# Mutating a minibinder against a bacterial acetyltransferase

The target was a bacterial acetyltransferase.

Target sequence: MVGAAGIRAKRAVHLVFALKRAWYRLRYRRLTLGRDVEIRGRIRLRRGVRVSIGDRSRLNKLVRFAGPGEVRIGADCLLNATWIGTWTSVTVGDRCLLSDCELLDNDFHNLPPEQRHAPPGPATRAPIVLEENVWIGAHALVLKGVRVGRDSVVGAATVVRTDVPPGVVVVGNPQQTVKKFHD

Starting binder sequence: MLELTDEQFELALKFFEEENKEDLEEEEIYQDDISYTPEFKKRKEKLFKNGKKPSREEMVEFIEFLFSQ

Folding the sequences together gives this model.
Amino acid sequence: MVGAAGIRAKRAVHLVFALKRAWYRLRYRRLTLGRDVEIRGRIRLRRGVRVSIGDRSRLNKLVRFAGPGEVRIGADCLLNATWIGTWTSVTVGDRCLLSDCELLDNDFHNLPPEQRHAPPGPATRAPIVLEENVWIGAHALVLKGVRVGRDSVVGAATVVRTDVPPGVVVVGNPQQTVKKFHD
Amino acid sequence: MLELTDEQFELALKFFEEENKEDLEEEEIYQDDISYTPEFKKRKEKLFKNGKKPSREEMVEFIEFLFSQ
């Protein structure tokens, strides 16, 4: 039962959400927050990343963004303890659910042994796109160059190396389609 | 003038203290580009001067600064 103490706690939490938005807008000049974005936890921007977060999206726990690229998060998304590393771009459509997952649009290092310690070349990076209403399960990893089609689900602990068509569930490593929602 | 309840004050203080502690640790360890304005940095440093807990008045002044931006 919510008593007077519970009502006061809810009012105090609303003030804190407003404080967090104001703090982070000033703290990170490369951050753009849409209307009514709720930061229930904390966020971190590192290494020059540019981030925009669309209206009414909610961020829980520690959400981290890094790298010199750009991250665009749509409206009405939920990001829970998500890590996004970008050298090019990561675009997340509206109404996406990101659950304790990682999106990495780059390899960080060159793959060939003779080039591994040289500065990373262009083959190490390619944009990630999550279309609208995508659900990325806990501990899943989405790799460079992947497009995940609208309405699709990436199961927990899945490694996504190739595009996911719309309206399916993929699991595993290597990724495998295990369900289609509509034909 | 903004008036803070005791609970609002404590929640704001907790948030600002945690964020400031992490900022100081990051500046020391990573030396990454910290992309905030000099005015924000100056006001944040004023709030936490001398390692003392800010007064209610100091907290209200800082929060009003944040909301005015």
């Amino acid at each position: 039962m919510v008593g007077a103490a519970g009502i006061r706690a809810k009012r105090a939490v609303h003030l804190v959400f407003a404080l967090k938005r104001a703090w982070y807008r000033l703290r990170y000049r490369r951050l753009t927050l849409g209307r009514d974005v709720e930061i229930r936890g904390r966020i971190r921007l590192r290494r020059g990343v540019r981030v925009s977060i669309g209206d009414r999206s909610r961020l829980n726990k520690l959400v981290r963004f890094a790298g010199p690229g750009e991250v665009r998060i749509g409206a009405d998304c939920l990001l829970n303890a998500t890590w996004i590393g970008t050298w090019t771009s990561v675009t997340v459509g509206d109404r996406c659910l990101l659950s304790d997952c990682e999106l990495l649009d780059n390899d960080f290092h060159n793959l060939p042994p003779e080039q591994r310690h040289a500065p990373p070349g262009p083959a190490t990076r390619a944009p990630i796109v999550l279309e609208e209403n995508v659900w990325i399960g806990a501990h899943a990893l989405v790799l460079k160059g992947v497009r995940v089609g609208r309405d699709s689900v990436v199961g927990a602990a899945t490694v996504v190396r190739t595009d996911v068509p719309p309206g399916v569930v993929v699991v595993g490593n290597p990724q495998q389609t295990v369900k289609k929602f509509h034909d | 003038m903004l008036e803070l309840t005791d609970e609002q004050f404590e929640l704001a203080l907790k948030f600002f203290e945690e964020e400031n502690k992490e900022d100081l640790e990051e500046e020391e360890i990573y030396q990454d580009d910290i992309s905030y304005t000099p005015e924000f940095k100056k006001r944040k440093e004023k709030l936490f001067k001398n390692g003392k807990k800010p007064s209610r008045e100091e907290m209200v002044e800082f929060i009003e600064f944040l909301f005015s931006q």

All structures and outcomes described here were predicted by computer, and none was tested experimentally.

## F67L

F67L, in the binder's third helix, increased predicted affinity and was carried forward in the parent sequence. Phenylalanine had lain against the target's L15, A18, L19 and A22, whereas leucine touched only L19. Elsewhere, binder E18 formed a salt bridge with target R42, and binder F65 reached target L26. The smaller side chain may have let the binder settle more comfortably.

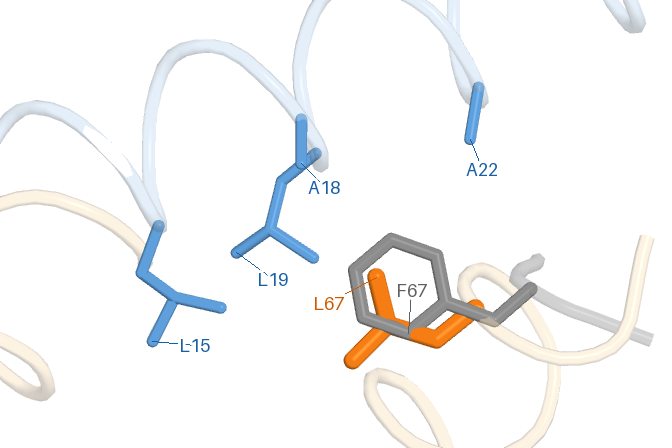
F67L beside target L15, A18, L19 and A22, with the old side chain in gray, the new one in orange and target residues in blue. These views use one predicted model apiece and draw its polar contacts as dashes; the text goes by what most predictions agree on, which may be fewer bonds.

## E26D

E26D, in the first helix, left the ranking essentially unchanged and was not kept. Glutamate had formed salt bridges with target R27 and R46, and the shorter aspartate reached only R46. Binder D33 gained contacts around target R46 to G48, perhaps offsetting this and other losses.

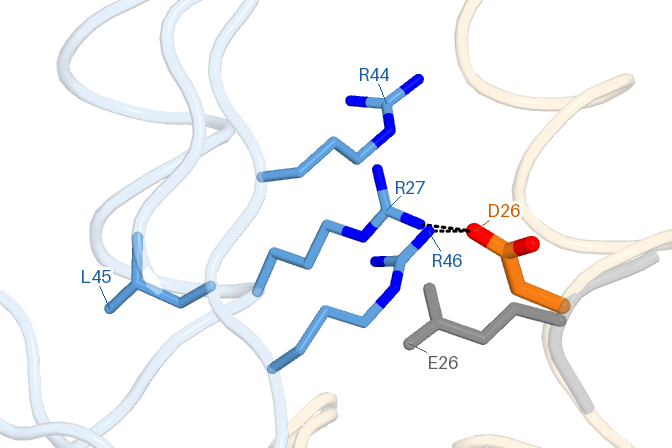
E26D with target R27, R44, L45 and R46.

## Q69V

Q69V, at the binder's C-terminus, was predicted to be tolerated, but the parent sequence stayed the same. Valine rested against target L26 as glutamine had, suggesting that this contact did not need the amide.

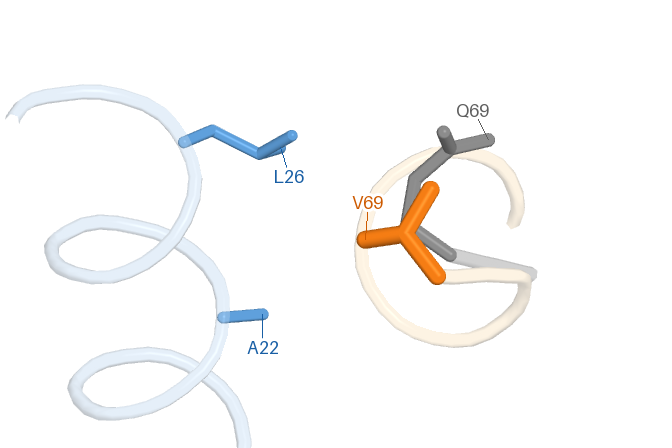
Q69V near target A22 and L26.

## D23Y

The design with D23Y, in the first helix, ranked lower and was discarded. Tyrosine still lay against target R27 but could not reproduce aspartate's salt bridge. Binder E19 paired with R27 instead, while binder Y36 lost contact with it. The bulky ring may have disturbed the packing around this arginine.

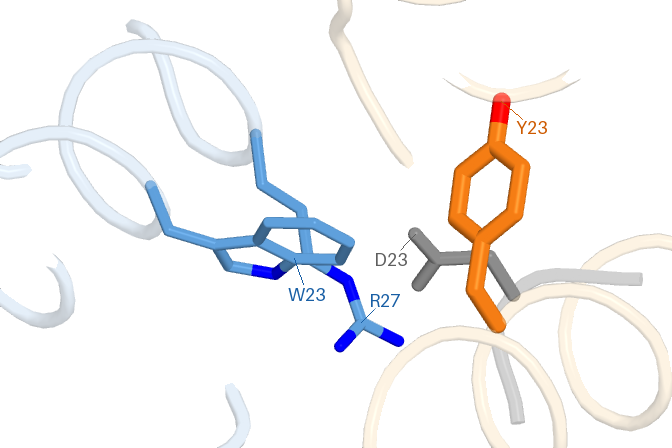
D23Y beside target W23 and R27.

## F16M

F16M, also in the first helix, barely altered predicted affinity and was not retained. Phenylalanine had touched target L19 and W23, and methionine kept only W23, while binder L67 reached target A18. A flexible, nonpolar side chain seemed an adequate substitute for the ring.

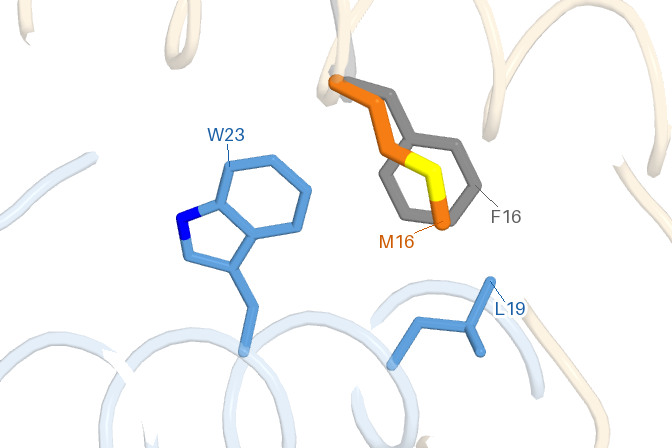
F16M with target L19 and W23.

## F65K

Predicted affinity decreased sharply with F65K, in the third helix, and the mutation was dropped. Phenylalanine had covered target L26, but lysine found no lasting partner, and binder E18 lost its salt bridge to target R42. New polar contacts from binder E19 and T37 did not compensate. A positive charge probably suited neither the leucine nor this arginine-rich surface.

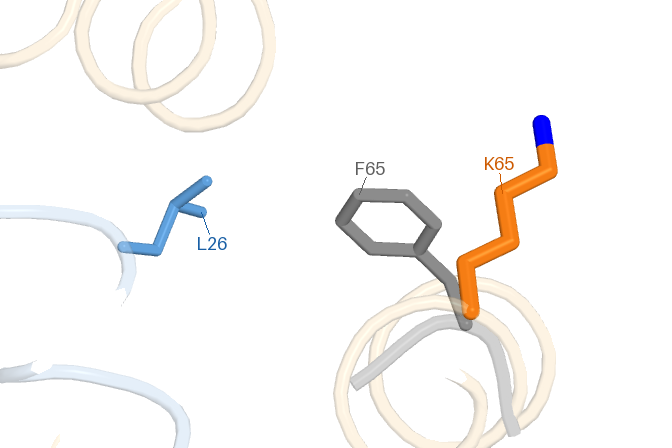
F65K near target L26.

## D33F

D33F, in the loop after the first helix, was predicted to be damaging and was rejected. Aspartate had only grazed target R27 and R30, and phenylalanine made no persistent contact. The contacts explained little, although losing a negative charge near arginines could have mattered.

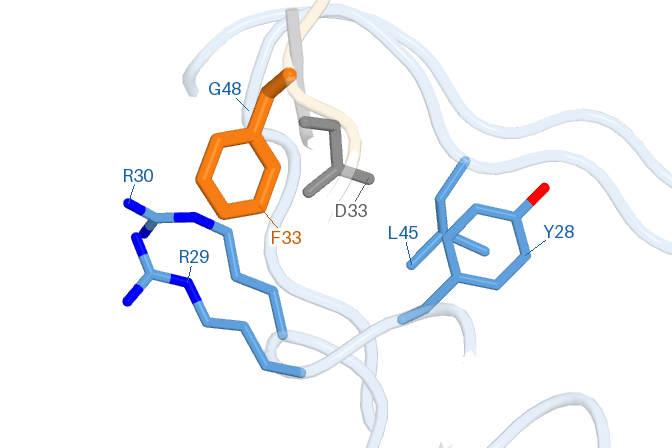
D33F with target Y28, R29, R30, L45 and G48.

## S35D

S35D, in the same loop, ranked higher and joined F67L in the parent sequence. Serine had hydrogen-bonded to the backbone of target R27 and R29 and rested on Y28 and R29. Aspartate instead made a salt bridge with target R30 and a main-chain hydrogen bond with R29. An acid plausibly suited this basic target loop, though the contacts alone could not establish the cause.

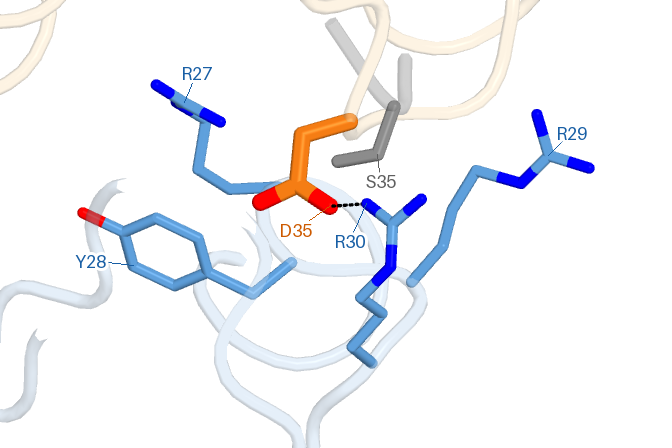
S35D beside target R27, Y28, R29 and R30.

## T37D

T37D, further along the binder's loop, was predicted to be advantageous and was added to the parent sequence. Threonine had scarcely reached target L26 and R29. Aspartate lay against L26, with a hydrogen bond between their backbones. In the third helix, binder L66 gained contact with target A22, and binder L67 with target L15. With no salt bridge from D37, the benefit may have come from better seating of the loop and helix.

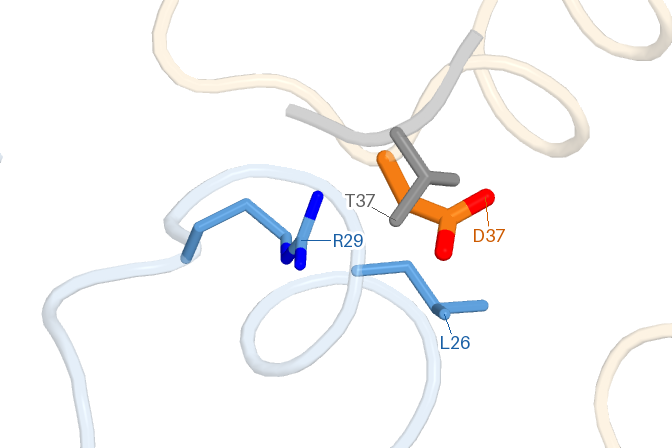
T37D near target L26 and R29.

## D23N

With D23N, the design ranked about level with the parent sequence, so aspartate stayed. Asparagine gave up the salt bridge to target R27 but still touched it, and added a hydrogen bond to target W23. Read alongside D23Y, this suggested that a small polar side chain mattered more than the charge itself.

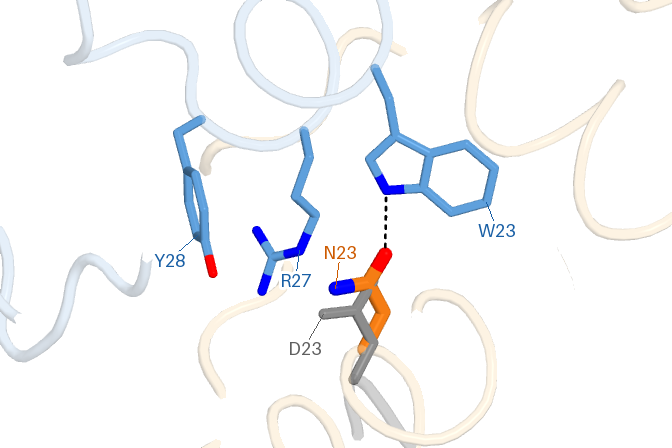
D23N with target W23, R27 and Y28.

## I34V

The loop mutation I34V was predicted to be neutral and was left out. Neither isoleucine nor valine held a consistent contact with the target in this background, so removing a methyl group presumably cost little.

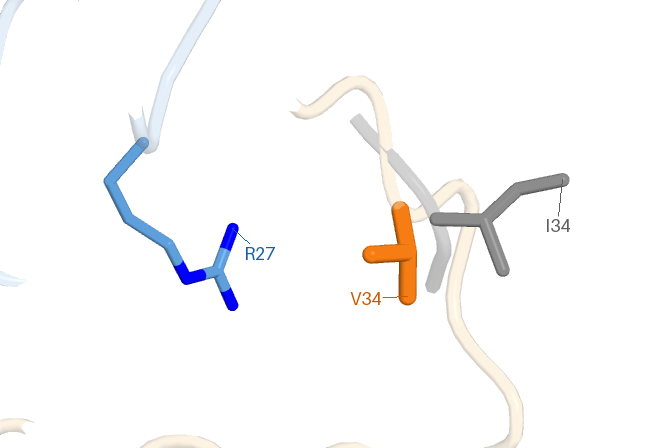
I34V near target R27.

## K44A

K44A, in the second helix, decreased predicted affinity and was discarded. Lysine had lain against target W23, which alanine could not reach, and binder E18 also lost its pairing with target R42. Lysine's long hydrocarbon stem had probably helped to enclose the tryptophan, making it useful despite its positive charge.

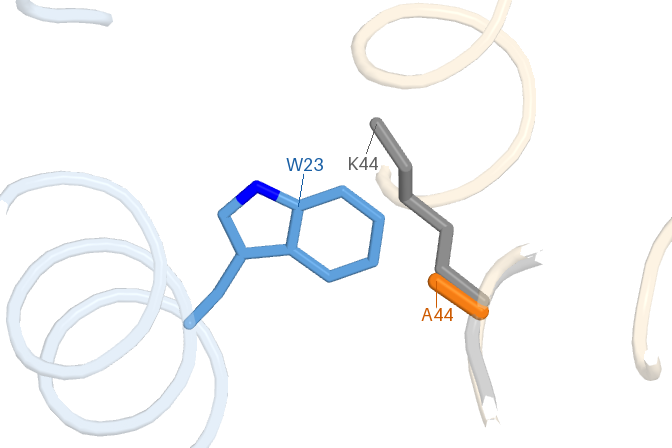
K44A beside target W23.

## N20Y

N20Y, in the first helix, made little difference to the ranking and was not adopted. Both side chains only brushed target W23, so the larger ring apparently found no useful surface to cover.

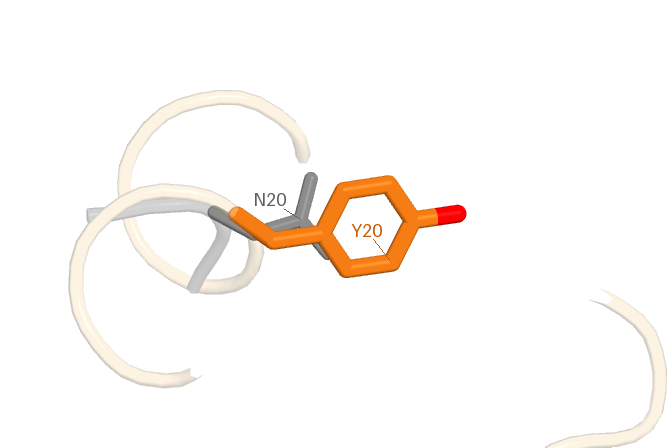
N20Y, with no target residue close enough to be drawn.

## L66F

The design carrying L66F, in the third helix, ranked much lower and was rejected. Leucine had sat against target L19 and A22. Phenylalanine kept these contacts and extended to W23 and L26, but neighboring binder L67 lost target L15. The ring may have wedged the helix out of position, so touching more of the target did not mean a better fit.

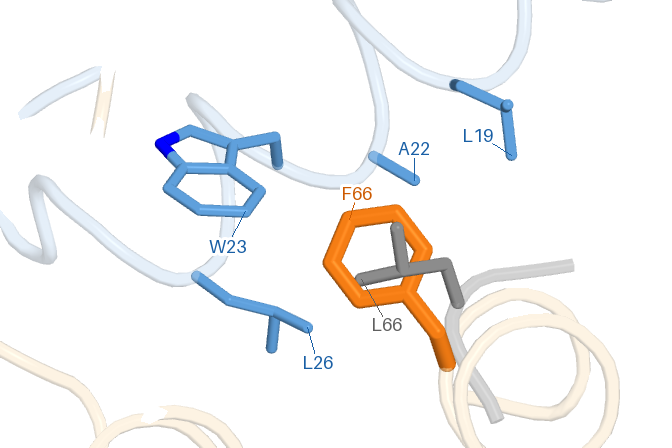
L66F with target L19, A22, W23 and L26.

## D35S

D35S, restoring the original loop residue, left predicted affinity about the same, and the parent sequence kept aspartate. Serine lost the salt bridge to target R30, preserved the main-chain hydrogen bond to R29 and added hydrogen bonds to R27. The earlier advantage of aspartate therefore seemed to depend on context, perhaps fading once D37 helped to hold the loop.

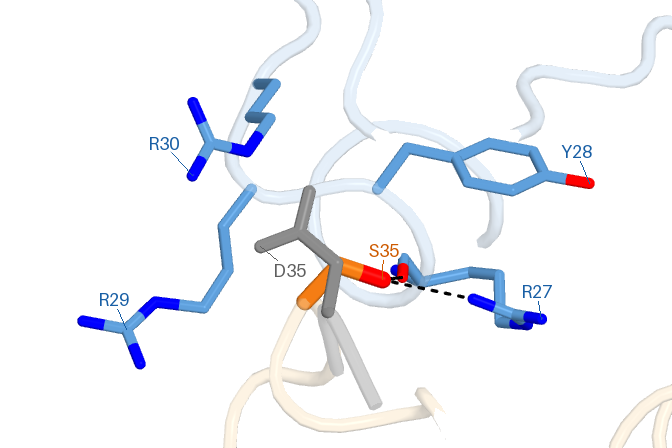
D35S beside target R27, Y28, R29 and R30.

## L67Y

L67Y, in the third helix, was predicted to be damaging, so leucine was retained. Tyrosine added target A18 to leucine's contacts with L15 and L19, but binder L66 lost target A22. Both aromatic residues tried here fared worse than leucine, suggesting limited room between the helices.

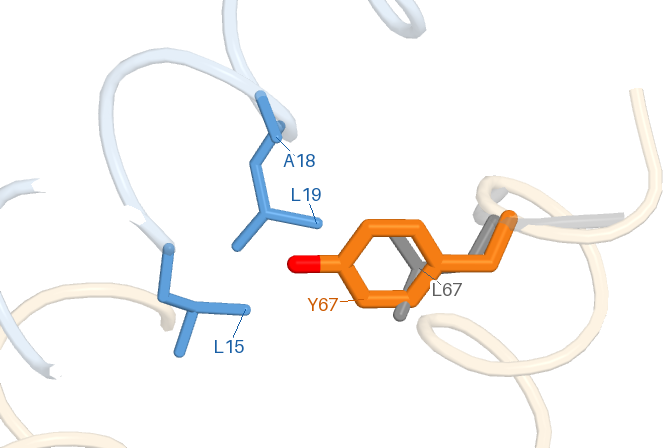
L67Y with target L15, A18 and L19.

## F40W

F40W, in the second helix, was predicted to be tolerated without any clear gain and was not carried forward. Tryptophan met target W23, L26 and R27, just as phenylalanine had. This site apparently had space for either ring.

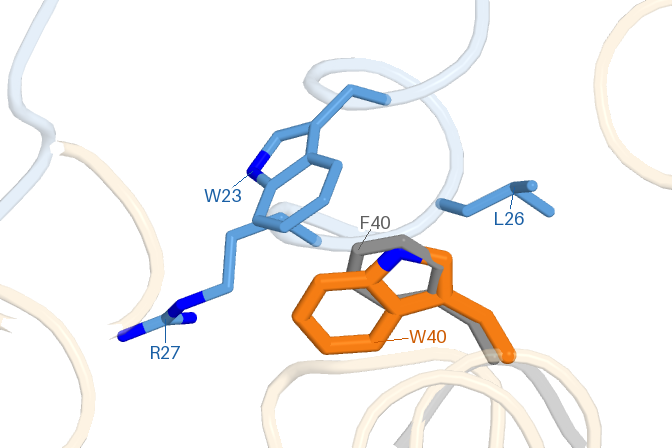
F40W beside target W23, L26 and R27.

## F16Y

F16Y, in the first helix, caused a large decrease in predicted affinity and was dropped. Tyrosine still touched target L19 and W23, but binder E7 lost target A12, and binder L66 lost target L19 and A22. Since methionine had been tolerated, the likely problem was forcing a polar hydroxyl into a snug, nonpolar site.

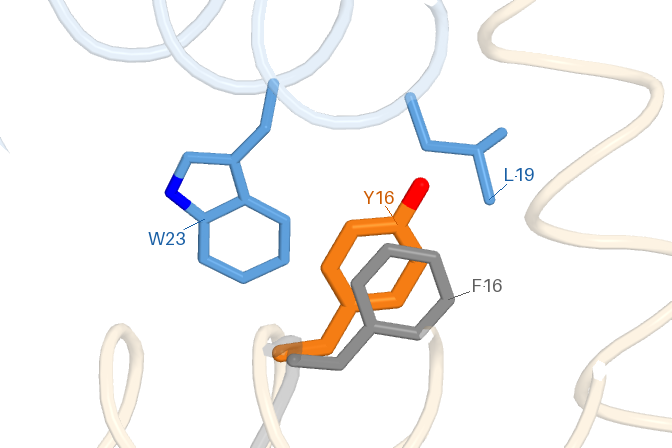
F16Y with target L19 and W23.

## The final design

The best design combined F67L, S35D and T37D. It ranked far higher than the starting binder, and its interface was predicted with confidence.

Final binder sequence: MLELTDEQFELALKFFEEENKEDLEEEEIYQDDIDYDPEFKKRKEKLFKNGKKPSREEMVEFIEFLLSQ

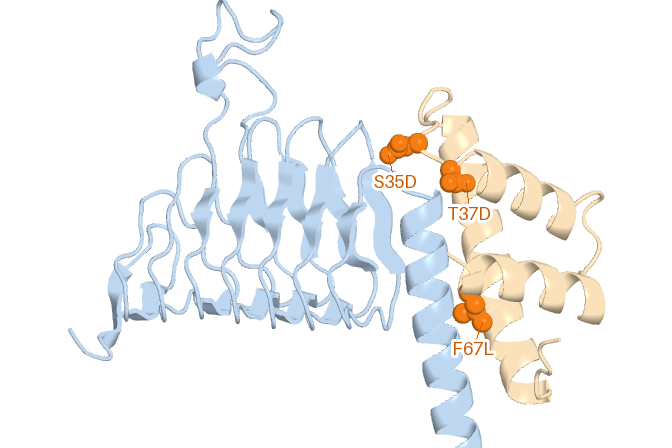
The whole final complex, with the target in pale blue, the binder in pale orange and the side chains that differ from the start as orange spheres.

## What this target wants from a binder

The predictions favored closely fitted nonpolar side chains along the target helix from A12 to L26. Binder L11 and F15, never mutated, covered part of this face, while F16, F40, F62 and the stem of K44 gathered around target W23. Position 16 accepted phenylalanine or methionine, and position 40 phenylalanine or tryptophan. Leucine was preferred at binder positions 66 and 67, facing target L15, L19 and A22, and phenylalanine was preferred over lysine at 65, against target L26.

Around the target's arginines, the predictions favored acidic or small polar residues. Binder E18 and E19 paired with target R42, E19 also with R44, and an acid at binder position 26 with R46. Position 23 accepted aspartate or asparagine beside target R27. In the binder's loop, aspartate was favored at 33 and 37, and either aspartate or serine served at 35 once D37 was present. Positions 35 and 37 both formed main-chain hydrogen bonds with the target.

The changes to avoid, according to the predictions, were above all tyrosine at 16, lysine at 65 and phenylalanine at 66. Aromatic rings at 23, 33 or 67 and shortening K44 to alanine were also disfavored.